User: The target is a KOW domain-containing protein from Streptomyces.

Target sequence: MRFRKGDRVTVTNPSRENRTAKGKTGVVVDDGSKSGGLMTVKGIDGRVAEAVRGHRGFYAEELSPAR

Starting nanobody: EVQLVESGGGVVQPGGSLRLSCAASGFISSIDRVYWYRQAAGIERELIASISDDGRTHYVDSVKGRFTISRDNSENTMYLQMNSLRAEDTGLYYCAATRVVTIGGDDFIKRYWGQGTLVTVSS

Predicted structure:
């Protein structure tokens, strides 16, 4: 399944790097088309962390559509 | 603290192969994902491959079918096997590794970089 910029997604099958994001919902801000599918999702980390280092990266198999 | 050291770069003819290594030290058991990046002259460093702690792998299209990323957790070493090399593969290759650190309820991804190993593909 592929996601597009603006899609709301939930982290359902995270890798260990992203295990602490499991169950969180965010919005795709980069669809990963130029980085081998590594997407960035806003709203997963705290506001301060995202302001300092940007948005957390996920591959599609880690995510599901949010309701 | 994690330290990463790449090796295996060199000069090779088009169509040739090289195997890059990335040896990790320090808090090795806490490494979650390993990446290989490359940087050609005048171009931004680009992600080309990744491997998760559970073995899931990803590649950019330009290297799919030619490059294979792997990790040997028992030897604390990560590899990039590069086959069917082309002139456009020339560049400085970096390994990178990440781990998650949780502070005050916030997750932070710590990223560690190697120094790079040079690959030159020329006829």
């Amino acid at each position: 399944m592929r996601f597009r910029k603006g899609d709301r997604v939930t982290v359902t099958n995270p890798s260990r790097e992203n295990r602490t994001a499991k169950g969180k919902t965010g919005v795709v801000v980069d669809d990963g088309s130029k980085s081998g599918g590594l997407m960035t999702v806003k709203g997963i980390d705290g506001r301060v962390a995202e302001a300092v280092r940007g948005h957390r990266g996920f591959y599609a198999e880690e995510l599901s559509p949010a309701r | 603290e994690v330290q990463l050291v790449e090796s295996g770069g060199g000069v090779v003819q088009p169509g040739g192969s090289l195997r890059l290594s990335c040896a990790a030290s320090g808090f090795i058991s806490s490494i979650d994902r390993v990446y290989w990046y490359r940087q050609a002259a005048g171009i931004e460093r680009e992600l080309i491959a990744s491997i998760s702690d559970d073995g899931r792998t990803h590649y950019v299209d330009s290297v799919k079918g030619r490059f294979t990323i792997s990790r040997d957790n028992s030897e604390n070493t990560m590899y990039l096997q590069m086959n069917s090399l082309r002139a456009e593969d020339t560049g400085l290759y970096y390994c990178a590794a990440t781990r998650v650190v949780t502070i005050g309820g916030d997750d932070f991804i710590k990223r560690y970089w190697g120094q790079g190993t040079l690959v030159t593909v020329s006829s």

All structures and binding effects here come from computer models, not measurements.

The first round is R33→L in the binder's CDR1. R33 hydrogen-bonds to target S15, rests against E17 and Y59, and forms salt bridges with E17 and E62. Is leucine tolerated without loss of predicted affinity?

Model: No, predicted affinity is lost. The variant has no reliable pose, but removing a positive charge beside two target glutamates is a likely cause. The starting nanobody remains the reference.

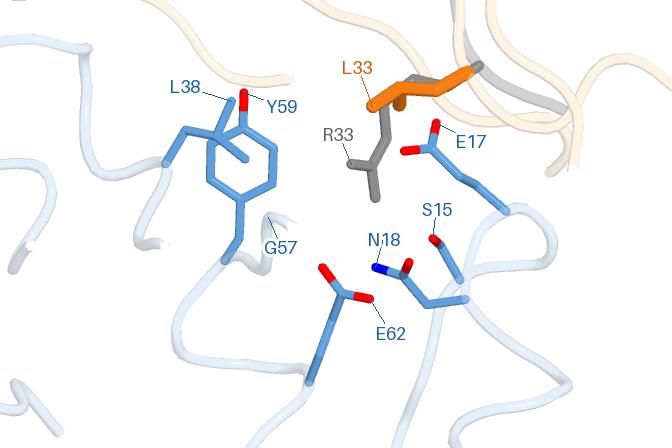
R33→L overlaid on the earlier pose, with the old side chain gray, the new one orange, and target residues, including E17, Y59 and E62, blue. In every panel, a dashed line is a polar contact in that particular model; the text goes by what most predictions agree on, which may be fewer bonds.

User: Can R33→F, replacing the same arginine, out-bind the reference in the models?

Model: No, it is predicted to fall short, also without a dependable pose. Both hydrophobic replacements do worse, suggesting that bulk cannot substitute for arginine's charge and hydrogen bonding.

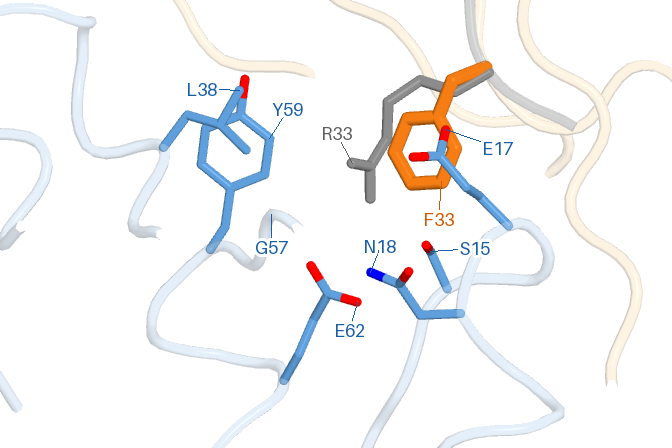
R33→F overlaid on the earlier pose, near target E17, Y59 and E62.

User: Binder S30 in CDR1 only grazes target R16. Assess whether S30→N damages binding.

Model: It doesn't; predicted binding is stable. Asparagine makes no lasting contact, and binder D107 loses a backbone hydrogen bond to target R53. Position 30 seems peripheral, and the reference keeps serine.

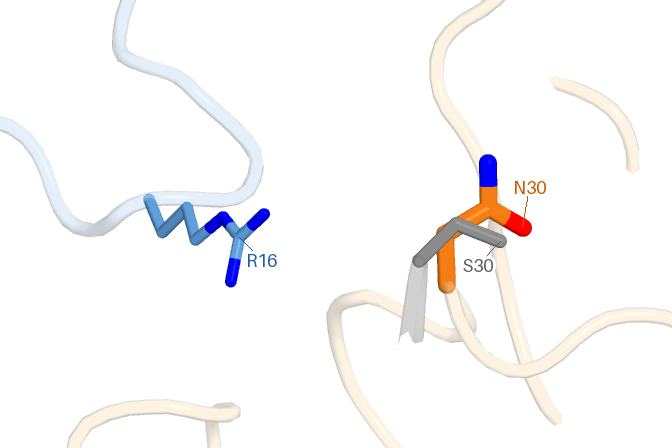
S30→N beside target R16.

User: Binder S50 in CDR2 hydrogen-bonds to target Y59. Is S50→Y tolerated?

Model: No, modelled affinity drops. No convincing pose emerges, perhaps because a large ring cannot fit where serine's small hydroxyl reaches the target.

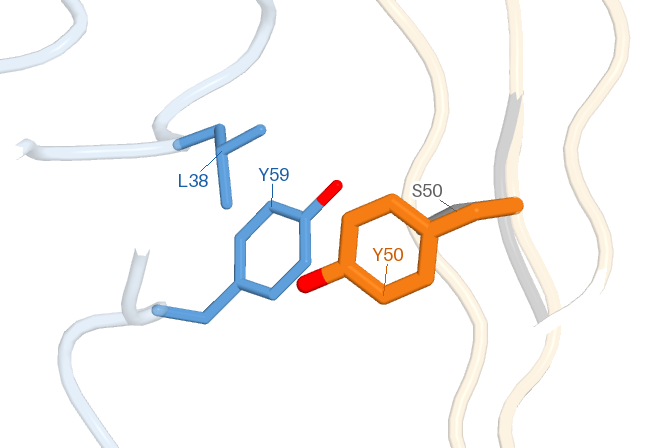
S50→Y overlaid on the earlier pose, near target L38 and Y59.

User: Binder D106 in CDR3 brushes target G46. Can D106→P beat the reference?

Model: No, the prediction is a tie, so aspartate stays. Proline has no consistent contact with the target, but there is apparently little to lose here.

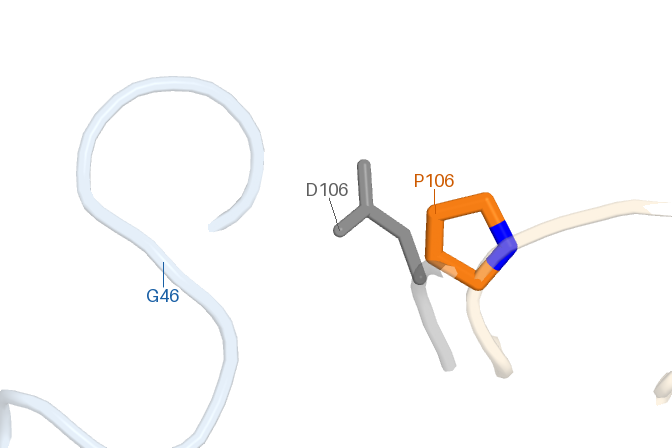
D106→P beside target G46.

User: Binder I109 in CDR3 lies against target R56. Assess whether I109→V harms binding.

Model: It doesn't; computed binding holds steady. Valine rests on target E17 instead, while the binder's own R56 loses its hydrogen bond to the backbone of target P14. One packing contact may replace another, and the reference is unchanged.

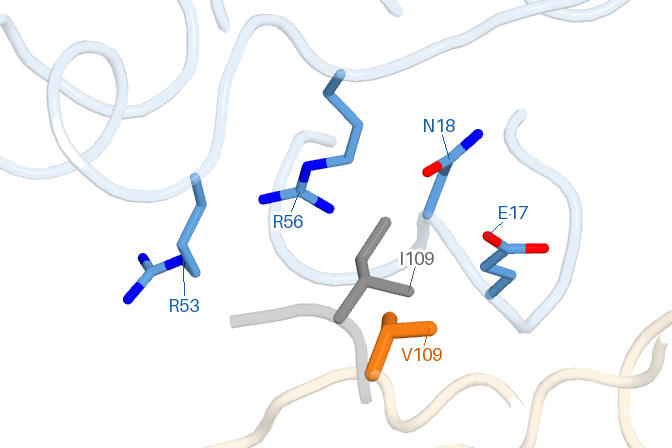
I109→V near target E17 and R56.

User: Binder R56 in CDR2 hydrogen-bonds to the backbone of target N13 and P14 and touches S15. Is R56→Y tolerated?

Model: No, affinity is expected to fall. The pose is uncertain, but a rigid, neutral tyrosine probably cannot reproduce the polar contacts of a long, flexible arginine.

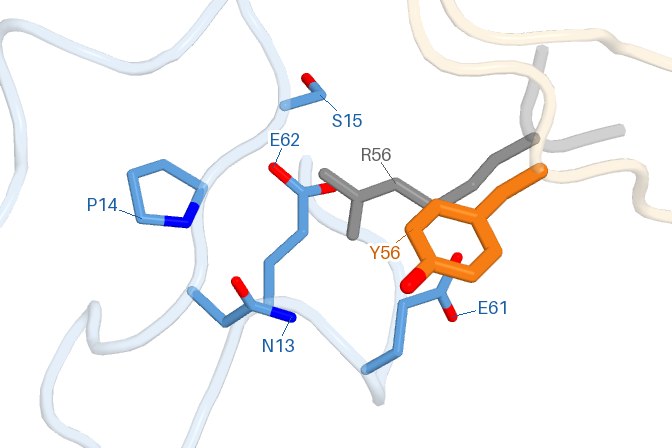
R56→Y near target N13, P14, S15 and E61.

User: Back to binder I109, which sits against target R56. Can I109→P out-bind the reference in the models?

Model: Yes, it is predicted to, and it becomes the reference. Proline keeps that contact, and binder T98 gains packing against target E17. Binder R56 trades its bonds to target N13 and P14 for a salt bridge with E61, while binder R33 loses its bond to target S15. Proline restricts the backbone, so it may hold CDR3 in a suitable shape.

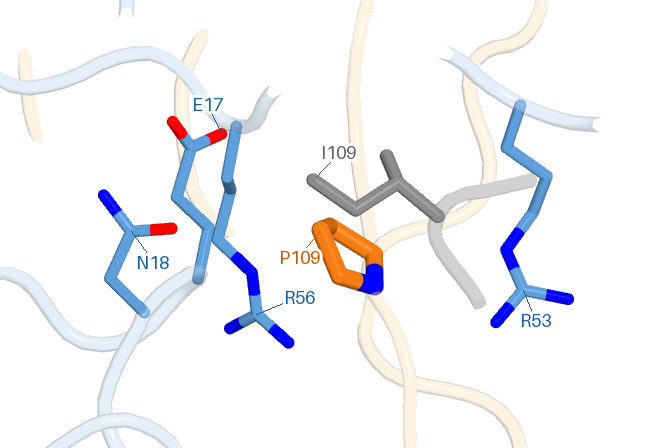
I109→P near target E17, R53 and R56.

User: This round pairs V100→A with P109→S in CDR3. Binder V100 contacts target E17 and R19, and P109 contacts target R56. Assess whether the pair damages binding.

Model: It does; predicted binding suffers. Alanine retains only the E17 contact, serine merely skims target E17, and binder T98 stops packing there. Losing proline may be the cost, though this round cannot separate the mutations.

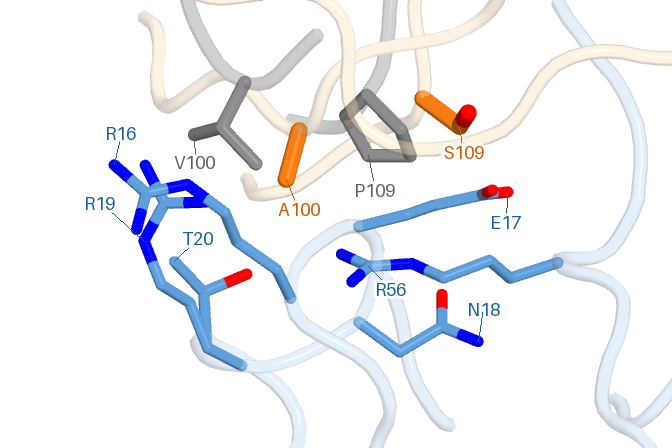
V100→A and P109→S near target E17, R19 and R56.

User: Binder D53 in CDR2 holds target R16 through packing, a salt bridge and a hydrogen bond to its backbone. Is D53→G tolerated?

Model: No, computed affinity declines. Glycine makes no stable contact, and binder Y35 and T98 lose hydrogen bonds to target E17. Binder R56 shifts from target E61 to N13, and binder R33 regains target S15. The missing charge pair with R16 is the simplest explanation.

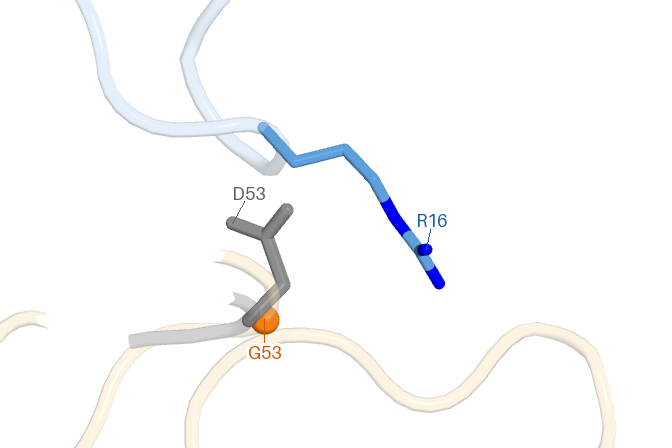
D53→G beside target R16.

User: Now take D53→L with F108→N. Binder D53 pairs with target R16, and F108 in CDR3 leans on target R53. Can this variant beat the reference?

Model: No, it falls short in the predictions. Both new side chains still touch those partners, but the R16 salt bridge is gone, and the surrounding bonds shift as they do with glycine. Lost charge again seems plausible, although the smaller residue at 108 could contribute.

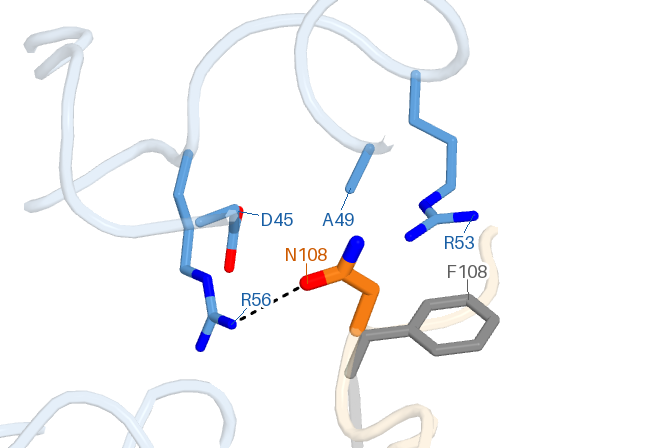
F108→N near target D45, A49, R53 and R56.

User: Assess whether F108→I alone, at that same contact with target R53, damages binding.

Model: It does; modelled binding weakens. Isoleucine still meets target R53, and binder R33 regains its bond to target S15, so the contacts do not explain the drop. A flat aromatic ring may suit arginine better than a branched chain does.

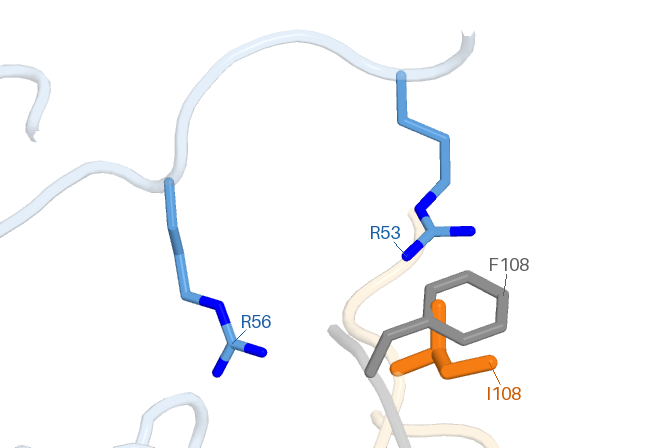
F108→I near target R53 and R56.

User: In CDR3, binder T98 touches and hydrogen-bonds to target E17, while V100 contacts target E17 and R19. Are T98→S and V100→A tolerated together?

Model: Yes, and predicted affinity even improves, so both join P109 in the reference. Serine only grazes target E17, and alanine only grazes R19. Binder P109 gains contact with E17, while binder Y35 loses its bond to it. These mostly lighter contacts do not account for the gain. Smaller side chains might let the loop settle, but neither mutation can take the credit alone.

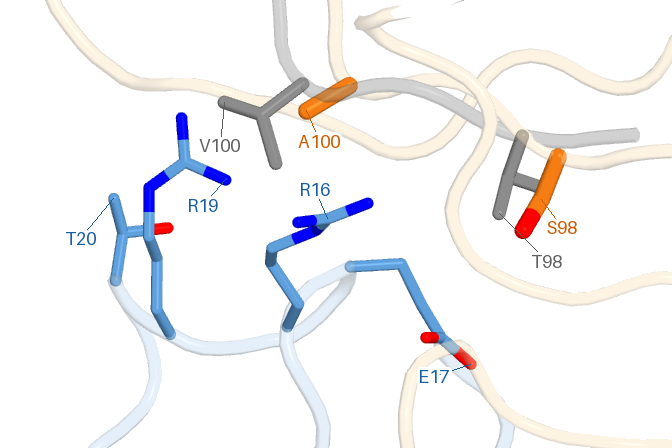
T98→S and V100→A near target R16, E17, R19 and T20.

User: Binder H58 in CDR2 rests on target Y59 and hydrogen-bonds to E61. Can H58→Y outdo the reference?

Model: No, it is predicted to fall far short, with no trustworthy pose. The longer tyrosine may be unable to satisfy both contacts at once.

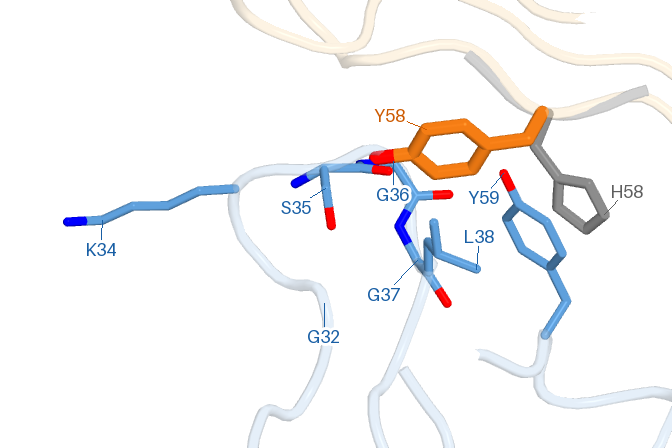
H58→Y overlaid on the earlier pose, near target G36, L38 and Y59.

User: Assess whether H58→R, at the same contacts with target Y59 and E61, damages binding.

Model: It does; predicted binding suffers badly, and the pose is again unresolved. Arginine could in principle pair with glutamate, so the two results suggest that histidine's compact shape and bonding geometry matter more than charge or aromaticity alone.

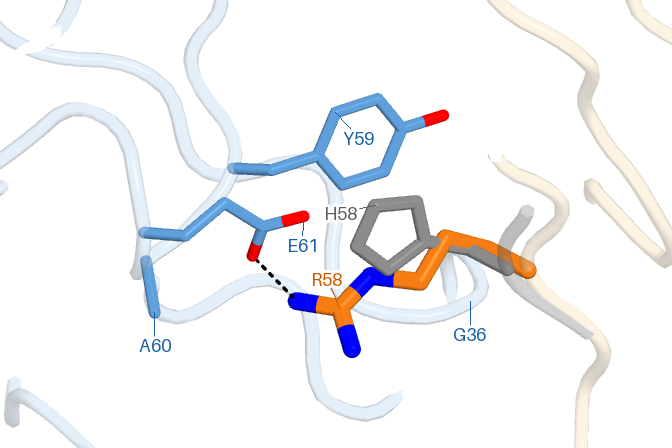
H58→R near target G36, Y59, A60 and E61.

User: Binder I103 in CDR3 has no persistent target contact. Is I103→E tolerated?

Model: Yes, and computed affinity even rises, making this the reference. Glutamate has no persistent contact either. Elsewhere, binder D107 gains a salt bridge with target K24, A100 settles against target R19, and R33 bonds to target S15. Binder I31 loses a backbone bond to target R16, and P109 leaves target E17. The benefit looks indirect, perhaps through loop shape or added negative charge near a basic surface.

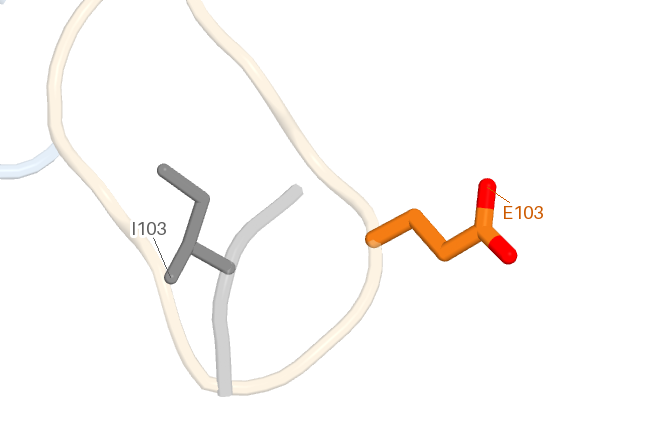
I103→E with the old binder overlaid on the new pose and no target residue close enough to draw.

User: Binder D106 now forms a salt bridge with target R53. Can D106→L beat the reference?

Model: No, they tie in the predictions, and aspartate stays. Leucine just brushes target A49 and R53. Binder D107 loses bonds to target T20 and K24, and A100 loses its packing on target R19. New hydrogen bonds from binder I31 and D53 to target R16, plus P109 touching target E17, may compensate.

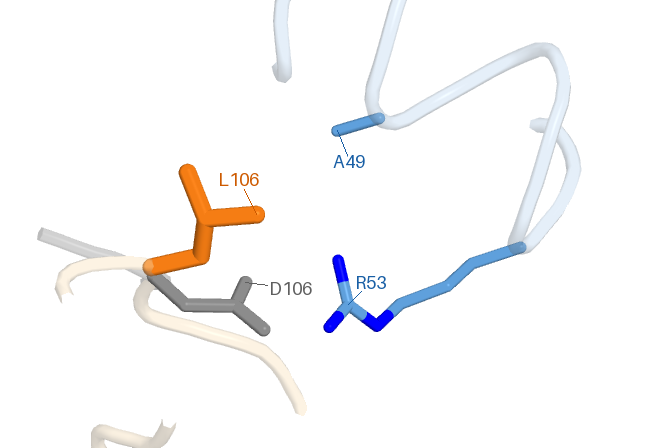
D106→L near target A49 and R53.

User: Binder P109 still lies against target R56. Assess whether P109→S by itself damages binding.

Model: It does; expected binding falls sharply. Serine hardly reaches target R53, and binder D107 loses its bonds to target T20, K24 and R56, although CDR1 gains bonds to target R16, E17 and E62. This supports the idea that proline positions the neighboring stretch of CDR3.

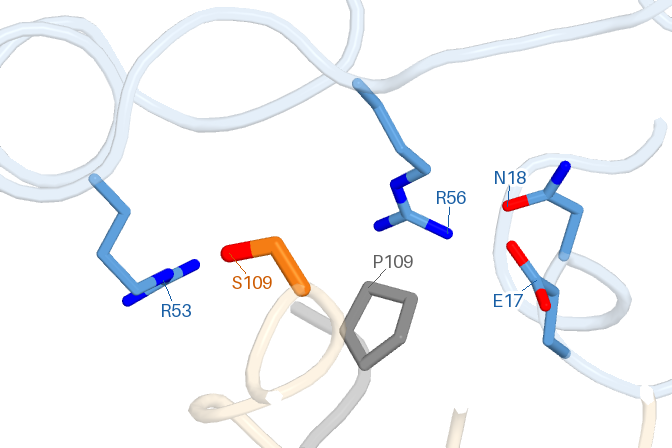
P109→S near target E17, R53 and R56.

User: Binder A100 nestles against target E17 and R19. Is A100→K tolerated?

Model: No, much of the predicted affinity is lost. Lysine puts a positive charge beside target R19. Binder D107 loses bonds to target K24 and R56, and F108 leaves target D45, despite new contacts from binder R33, Y35 and V60. Repulsion and extra bulk probably disturb CDR3.

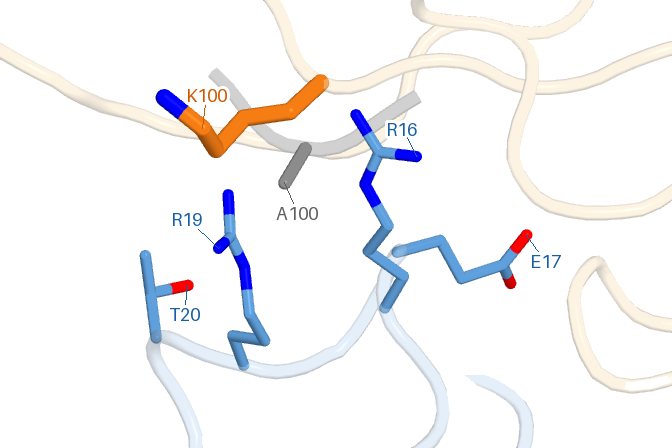
A100→K near target R16, E17, R19 and T20.

User: Which design is best overall?

Model: The reference carrying T98→S, V100→A, I103→E and I109→P. It is predicted to bind far better than the start, with a confidently modelled interface.

Final sequence: EVQLVESGGGVVQPGGSLRLSCAASGFISSIDRVYWYRQAAGIERELIASISDDGRTHYVDSVKGRFTISRDNSENTMYLQMNSLRAEDTGLYYCAASRAVTEGGDDFPKRYWGQGTLVTVSS

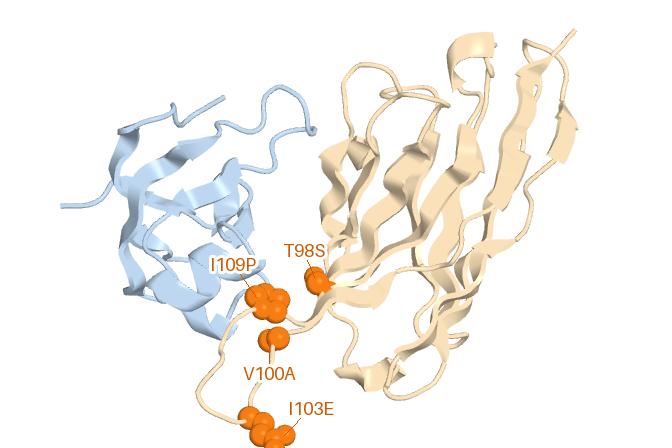
The final complex, with the target pale blue, the binder pale orange, and side chains that differ from the start as orange spheres.

User: What does this target want from a binder?

Model: The predictions favor matched charges in CDR1 and CDR2: arginine at 33 for target E17, arginine at 56 for target E61, and aspartate at 53 for target R16. Binder D32 pairs with target R16 and R19, and binder D107 with target K24, though neither is tested by mutation. Beside target Y59, the models prefer a small serine at 50 and histidine at 58.

In CDR3, they favor serine at 98 together with alanine at 100, glutamate at 103, phenylalanine at 108 against target R53, and proline at 109 against target R56. Binder positions 30 and 106 appear more forgiving. The predictions argue against removing the charges at 33, 53 or 56, enlarging 50 or 58, swapping the proline at 109 for serine, or placing lysine beside target R19.